Mutating an antibody against a DUF1573 protein

The starting design is an antibody Fv that sits across the strands of a DUF1573 domain-containing protein from Odoribacteraceae. Its structures are predictions, and every verdict on binding comes from scoring those predicted interfaces, with nothing measured.

Target: MYKIILSLLCILGYSCTAPKPDLVLSTSIYDFGILETNHIYKGAVIIKNAGKGVLKIQAVDPDCSCTDVSVTKKELSAGDTCLLKFIYNTHLKSGKYENYICITANTDSLVHILQINSLVDL

Starting design: VH: EVQLVESGPGLVKPSETLSLTCTVSRFSISSESWTWIRQPPGKGLEWIGGISSSGSTTYSSWAKSRVTISVDTSKNQFSLKLSSVTAADTAVYYCARFRDWDLDDPGGIDLWGQGTLVTVSS VL: DIQMTQSPSSLSASVGDRVTITCQSIKSKNPIPVGWYQQKPGKAPKLLIYETFSLQSGVPSRFSGSGSGTDFTLTISSLQPEDFATYYCAGIFSGQYWVTFGQGTKVEIK

Backbone model:
Amino acid sequence: MYKIILSLLCILGYSCTAPKPDLVLSTSIYDFGILETNHIYKGAVIIKNAGKGVLKIQAVDPDCSCTDVSVTKKELSAGDTCLLKFIYNTHLKSGKYENYICITANTDSLVHILQINSLVDL
Amino acid sequence: EVQLVESGPGLVKPSETLSLTCTVSRFSISSESWTWIRQPPGKGLEWIGGISSSGSTTYSSWAKSRVTISVDTSKNQFSLKLSSVTAADTAVYYCARFRDWDLDDPGGIDLWGQGTLVTVSS
Amino acid sequence: DIQMTQSPSSLSASVGDRVTITCQSIKSKNPIPVGWYQQKPGKAPKLLIYETFSLQSGVPSRFSGSGSGTDFTLTISSLQPEDFATYYCAGIFSGQYWVTFGQGTKVEIK
Repeated sequence: MYKIILSLLCILGYSCTAPKPDLVLSTSIYDFGILETNHIYKGAVIIKNAGKGVLKIQAVDPDCSCTDVSVTKKELSAGDTCLLKFIYNTHLKSGKYENYICITANTDSLVHILQINSLVDL
Repeated sequence: EVQLVESGPGLVKPSETLSLTCTVSRFSISSESWTWIRQPPGKGLEWIGGISSSGSTTYSSWAKSRVTISVDTSKNQFSLKLSSVTAADTAVYYCARFRDWDLDDPGGIDLWGQGTLVTVSS
Repeated sequence: DIQMTQSPSSLSASVGDRVTITCQSIKSKNPIPVGWYQQKPGKAPKLLIYETFSLQSGVPSRFSGSGSGTDFTLTISSLQPEDFATYYCAGIFSGQYWVTFGQGTKVEIK
């Protein structure tokens, strides 16, 4: 029944695609700049649902145990926003780092990447 | 009911030290972070500095050379000393609770004293 | 050197109007959590919005916050007589600065 109703809507010439979420990051690269070793640093970026479907954030995974991450909402209505918050620990770090947070969502592109840059005190 | 009350002299002579105390009722001062904000008459809010639950102090760039913030846990008070005052230091001074944001805490200033006017005049 | 630039500096509106106040972080490379505060004459500021988007407990739902990049907005969907006040944005930081306030927006009711 629902599959038949969906097919009829596509035939009638209104958008033939179901409403889709669209995850947009306020930046794809977060640069901490120059940091001290053995410290905790905090950052945040904005996640926006720029699509017309409901955005569901299924997972947020850092590439390193040095980074903890959370989102302030897991479901965003069309046009809604939330924060992706992260805490970066420079324990035993020295030099230049590129770290990543992987965001998994119900979007056509399943995975979205935030890159985190730092230069930890020499 | 938790309350913050500023106290101290309302009039301070130029070149002297402005000294204020914030008394916290019905809440342990040692478990939180505390801050001072000022507002010159007819102007906006200006952050001065704060003291964390660990006793670490952080100051705005203009305040660092002239301001000391300290805690007296036995009296459940924290204090502000601003040295070498001028007429530009005339303002309403607020004490407030600061929460540093983290993954599970939104952060910000959610509890304010009522403010006390300090006038710098000869 | 981080600054929060707020606009407009003042505005007049009628009861029932939609009011928008904007705030921009300057010399910040990245978005930050932003708070919005309401201050009535002779009173301490009151927190309205925390974490850029979240409504503080006890604050009417006509208030909302939004953000895009380093631009942040407070919206009052239908202005009420009790909303006459000055509004401040505040960037909430970690490290060398805890908070930086915008210069304020005075909302006057026609």

Numbering runs sequentially along each chain. Antibody residues are marked VH or VL, and unmarked residues belong to the target.

CDR-H3 supplies much of the contact. VH D100 forms a salt bridge with K42, VH W101 lies against K42, G43 and K85, and VH L103 nestles between strands. The backbones of this loop and the target are also engaged through hydrogen bonds at K42, S70 and K85. Alongside, VL N30 and VL P31 touch Y30 and V45, VL E51 pairs with K85, and VL F53 covers a patch around I46. Each round mutates the parent sequence, meaning the best design so far.

Round 1. VL K29S, VL P31I and VL F53Y go in together. The lysine has no steady contact, the proline rests on V45, and the phenylalanine covers I46, T81, C82 and L83. The set is predicted to be tolerated, scoring level with the parent sequence, which stays. VL I31 reaches S26 and I46 as well as V45, while VL Y53 keeps only T81 and L83, and VL S29 stays clear. Gains and losses may simply cancel.

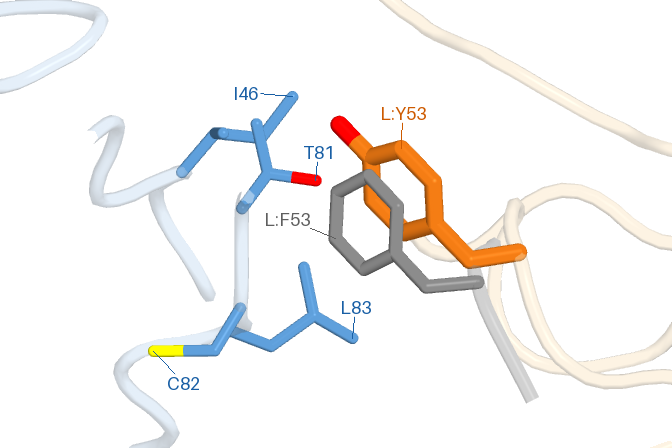
VL F53Y beside I46, T81, C82 and L83, with the old side chain in gray, the new one in orange and target residues in blue. The close-ups each come from a single predicted structure, whose polar contacts are dashed; the discussion ignores those that don't recur across predictions.

Round 2. VH D102Y replaces an aspartate whose one contact is a backbone hydrogen bond to K85. The variant scores below the parent sequence and is dropped. The tyrosine keeps that bond and adds packing against K42 and I87, so the contacts do not explain the decline. Perhaps a small, acidic side chain better suits a loop lying near two target lysines.

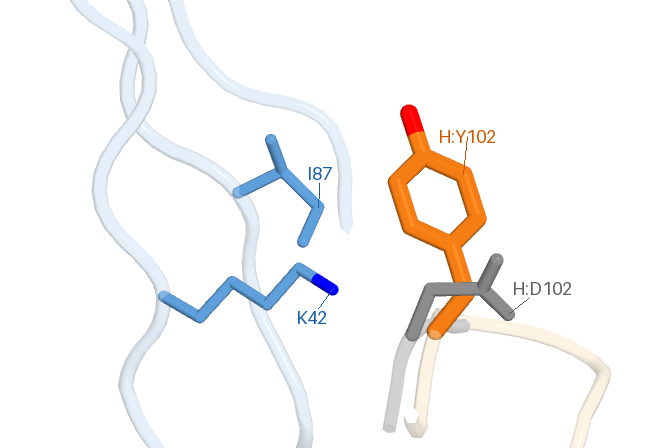
VH D102Y with K42 and I87.

Round 3. This round combines VH D102E, VL F53Y and VL S94H. The aspartate bonds to K85, the phenylalanine covers the I46 patch, and the serine only grazes K42. Predicted binding is far weaker, and the parent sequence stands. The model cannot place the antibody with confidence. Since VL F53Y was part of a tolerated set in round 1, suspicion leans toward the other two mutations, though neither is isolated.

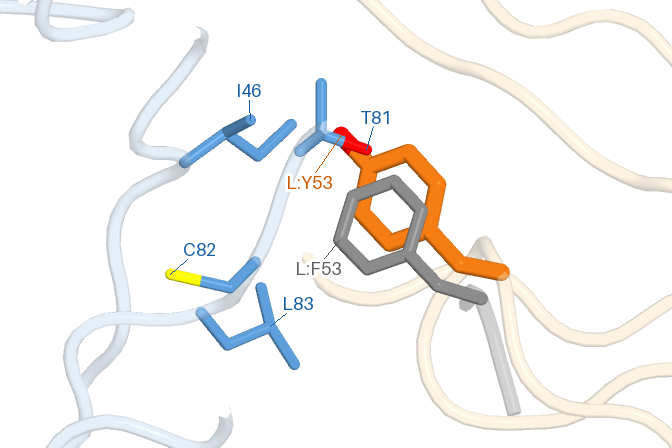
VL F53Y with I46, T81, C82 and L83.

Round 4. Next come VH D102N, VH L103R and VL S94F. Besides the K85 bond and the glancing K42 contact, these involve the leucine, which packs against D68, V69, S70, K85, F86 and I87 and hydrogen-bonds to S70 through backbone. The trio is predicted to be severely damaging and is discarded. No reliable binding arrangement emerges. Putting a long, charged arginine in a partly hydrophobic seat beside K85 is a plausible cause, but the other mutations may contribute.

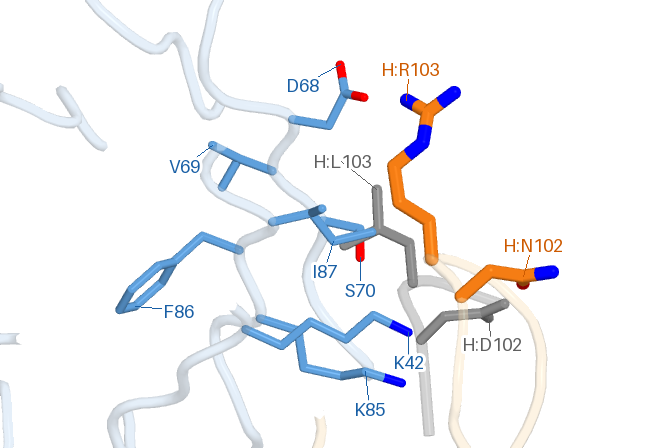
VH L103R and VH D102N among K42, D68, V69, S70, K85, F86 and I87.

Round 5. VH W101Q, VL E51V and VL F53E alter the tryptophan over K42, G43 and K85, the glutamate paired with K85, and the ring on the I46 patch. This design scores far below the parent sequence and goes no further. Its position on the target is uncertain. Removing two aromatic surfaces and a salt bridge at once probably leaves too little to hold it.

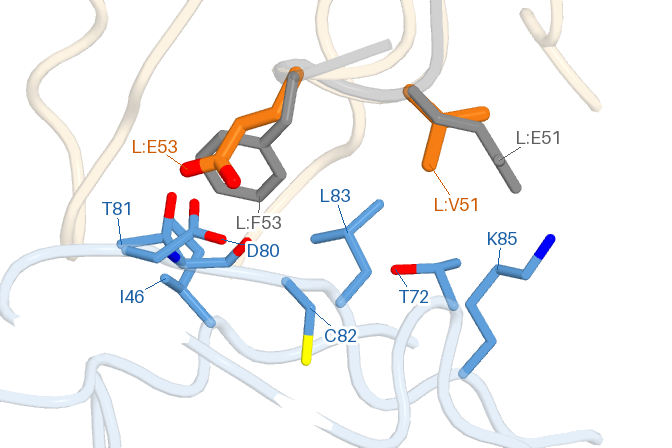
VL F53E and VL E51V, laid onto the earlier design's pose, near I46, T81, L83 and K85.

Round 6. VL P33W swaps out a proline that just brushes L83. The variant is predicted to bind more weakly, so the proline stays. The tryptophan finds no lasting contact. Elsewhere, VH D105 gains a backbone hydrogen bond to K85 and VL E51 meets L83, but VL N30 loses Y30 and VL F53 loses C82. The bulky ring seems to unsettle its neighbors without offering anything itself.

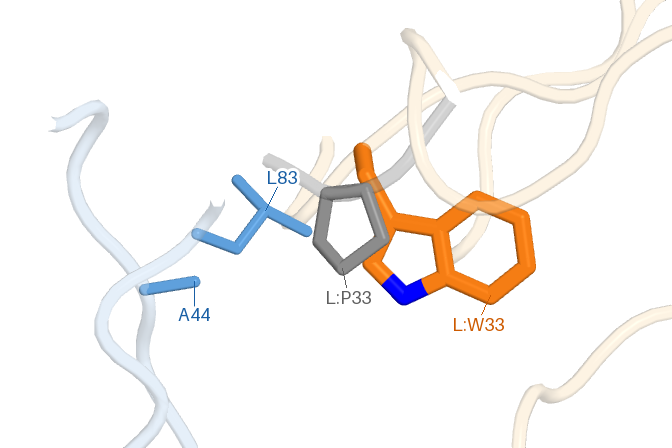
VL P33W near A44 and L83.

Round 7. VL G95N, VL Q96P and VL Y97P rewrite a stretch of CDR-L3 that has no steady hold on the target. The result scores above the parent sequence and replaces it. VL N95 now packs against Y41 and hydrogen-bonds to the backbone of K42, a natural job for an amide beside an exposed strand. The prolines make no steady contact but may stiffen the loop, so the credit belongs to the set.

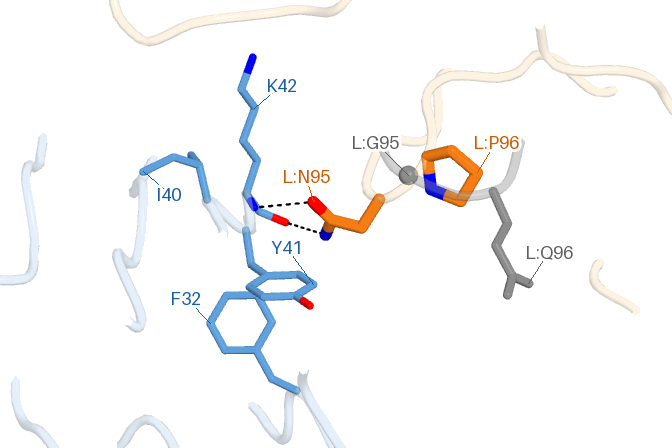
VL G95N and VL Q96P near F32, I40, Y41 and K42.

Round 8. The mutations are VH S33N, VH W101I and VL P33L. In the current parent sequence, the serine is clear of the target, the tryptophan covers K42, G43, A44 and K85, and the proline rests on L83. Tighter binding is predicted, and all three are carried forward. VH I101 gives up A44 but keeps the other contacts, including the backbone bond to K42. VL L33 sits on L83, VH N33 remains clear, and VL N95 gains packing against K42. The smaller isoleucine may leave more room for that asparagine, although no mutation here is tested alone.

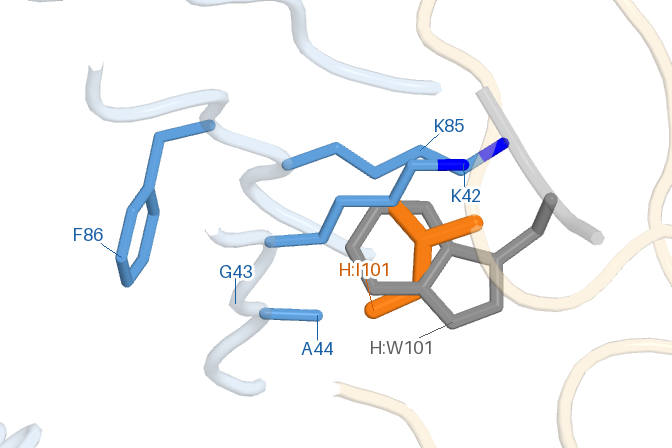
VH W101I with K42, G43, A44, K85 and F86.

Round 9. VL N30L, VL E51Q and VL S94N change the asparagine on Y30, the glutamate that touches L83 and pairs with K85, and the serine skimming K42. The design falls far below the parent sequence in score and is set aside. The antibody shifts. VL N94 packs on Y41 and K42 and bonds to the K42 backbone, but VH I101 loses its packing on K42, G43 and K85. VL L30 lets go of Y30, and VL Q51, still on L83, offers K85 only a neutral hydrogen bond. The new grip apparently cannot repay these losses.

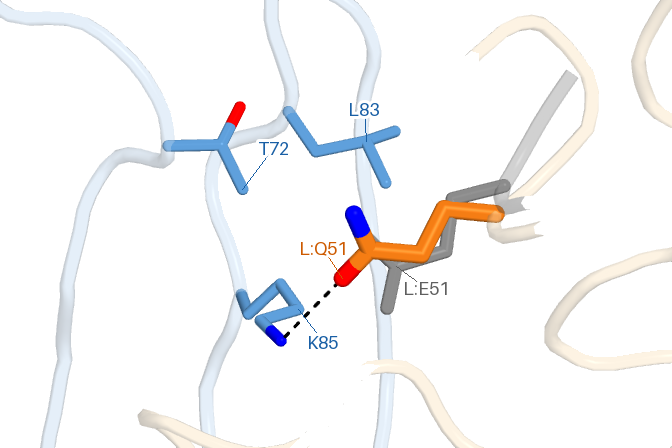
VL E51Q with T72, L83 and K85.

Round 10. VL I92E puts a charge at a CDR-L3 position with no steady target contact. It is predicted to be advantageous and joins the parent sequence. The glutamate makes no steady contact either, yet VL N30 gains a hydrogen bond to the backbone of D31, and VL P31 reaches T27. The benefit looks indirect, possibly through the way CDR-L1 settles.

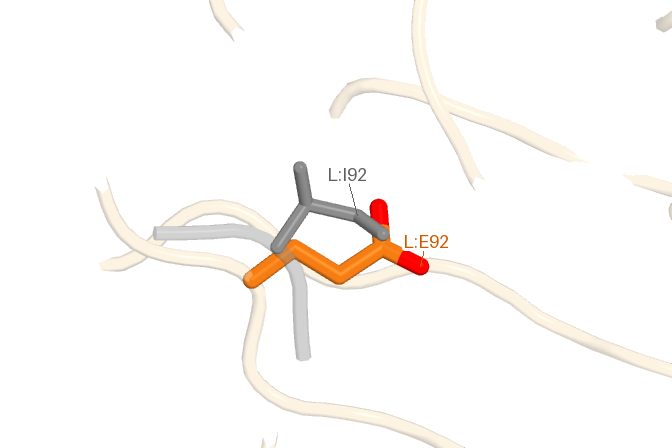
VL I92E, with no target residue close enough to be drawn.

Round 11. VH I101V, VL L33F and VL E51L touch the isoleucine on K42, G43 and K85, the leucine on L83, and the glutamate on L83 and K85. The variant is predicted to bind far more weakly and is not kept. The prediction settles on no trustworthy complex. As in rounds 5 and 9, the charge at VL 51 is gone, which suggests the salt bridge matters, though other mutations accompany its loss each time.

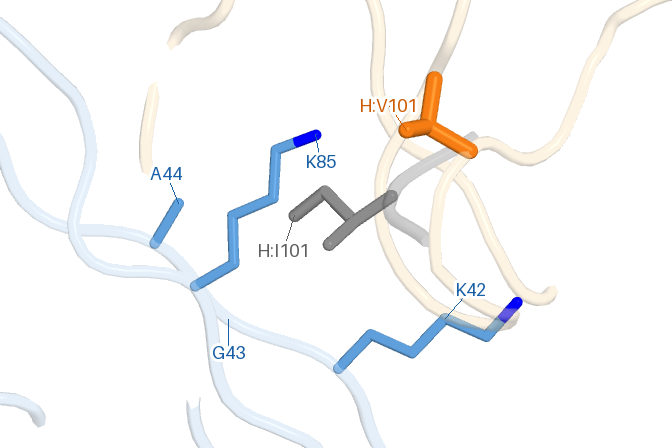
VH I101V, laid onto the earlier design's pose, with K42, G43, A44 and K85.

Round 12. VL N95D changes the asparagine that packs on Y41 and K42 and bonds to the K42 backbone. This mutation alone is predicted to be highly damaging, so the asparagine remains. The aspartate barely reaches Y41, and VH I101 slips off G43 and K85. A likely reason is that asparagine can donate a hydrogen bond to a backbone carbonyl, whereas charged aspartate cannot. A nearby lysine is evidently not enough to make an acid welcome.

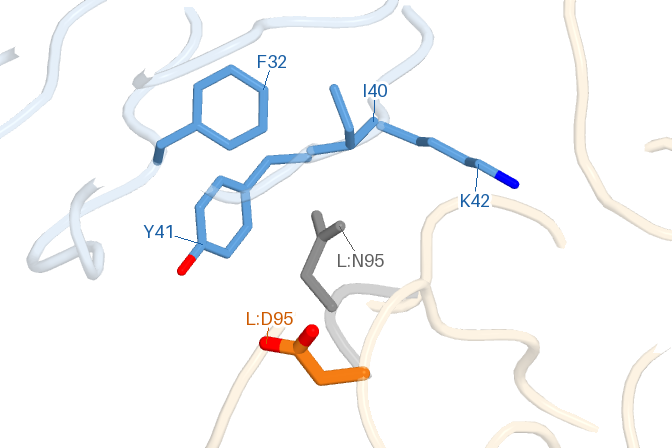
VL N95D near F32, I40, Y41 and K42.

Round 13. VH I101Y places an aromatic ring where isoleucine covers K42, G43 and K85. It scores far below the parent sequence, which is retained. The tyrosine keeps the backbone bond and both lysines but loses G43, while VL N95 loses Y41 and its hydrogen bond. New contacts from VL L33 to A44 and VL F53 to L83 do not compensate. Size alone is a poor explanation, since tryptophan coexisted with VL N95 after round 7. Tyrosine's particular shape or hydroxyl may be what disturbs the asparagine.

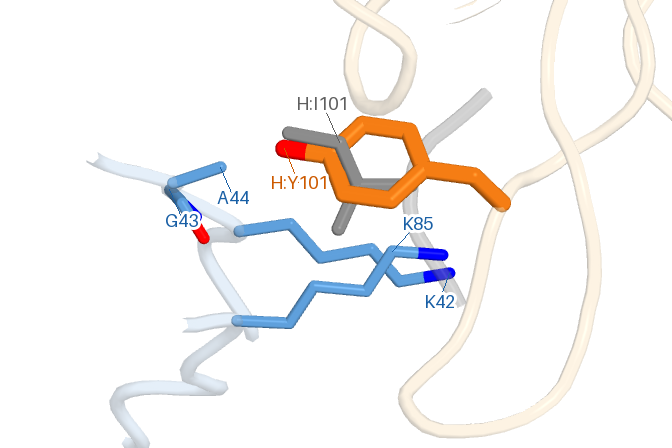
VH I101Y with K42, G43, A44 and K85.

Round 14. VH I101K arrives with VL N30D and VL P31Y. The isoleucine lies on K42, G43 and K85, the asparagine holds Y30 and the D31 backbone, and the proline touches T27, Y30 and V45. Much weaker binding is predicted, and the parent sequence is unchanged. No dependable placement is found. Charge repulsion could contribute twice, with a lysine introduced between K42 and K85 and an aspartate next to D31.

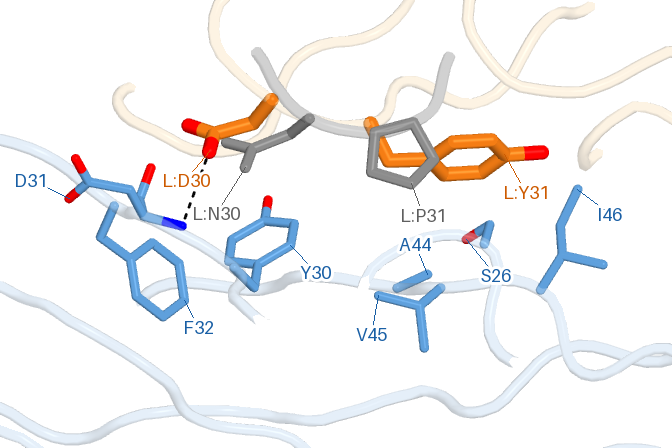
VL P31Y and VL N30D near S26, Y30, D31, V45 and I46.

The best design is the one from round 10. It carries VH S33N and VH W101I, plus VL P33L, VL I92E, VL G95N, VL Q96P and VL Y97P. It scores far above the start, with a confidently predicted interface that also includes a salt bridge from VL K29 to D31.

Final design: VH: EVQLVESGPGLVKPSETLSLTCTVSRFSISSENWTWIRQPPGKGLEWIGGISSSGSTTYSSWAKSRVTISVDTSKNQFSLKLSSVTAADTAVYYCARFRDIDLDDPGGIDLWGQGTLVTVSS VL: DIQMTQSPSSLSASVGDRVTITCQSIKSKNPILVGWYQQKPGKAPKLLIYETFSLQSGVPSRFSGSGSGTDFTLTISSLQPEDFATYYCAGEFSNPPWVTFGQGTKVEIK

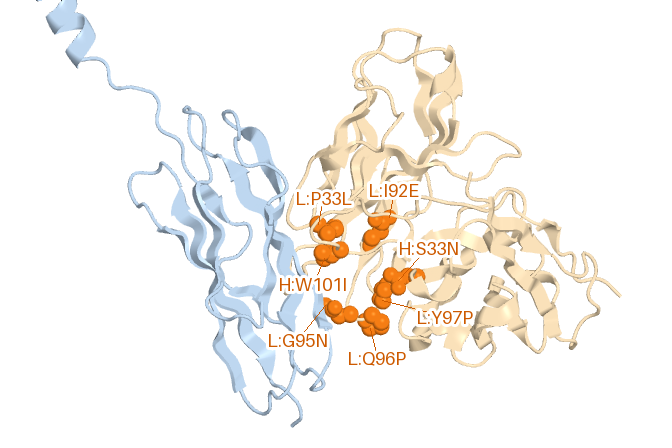
The whole final complex, with the target in pale blue, the antibody in pale orange and side chains that differ from the start as orange spheres.

What does this target want? The predictions favor a binder that engages K42 and K85 with both charge and packing. That means acids at VH 100 and VL 51, a hydrophobic isoleucine at VH 101 lying across G43, aspartate at VH 102, and leucine at VH 103 against V69, F86 and I87. They also favor asparagines at VL 95 and VL 30 to bond with the backbone of K42 and D31, an aromatic at VL 53 near I46 and T81, and a moderate hydrophobe such as leucine at VL 33 on L83. Glutamate at VL 92 appears to help from outside the interface.

The clearest things to avoid, each tested alone, are aspartate at VL 95, tyrosine at VH 101 or VH 102, and tryptophan at VL 33. Evidence from combined mutations also argues against positive charges near the two lysines and against neutralizing VL 51. In these models, an added contact is seldom worth disturbing the ones around K42 and K85.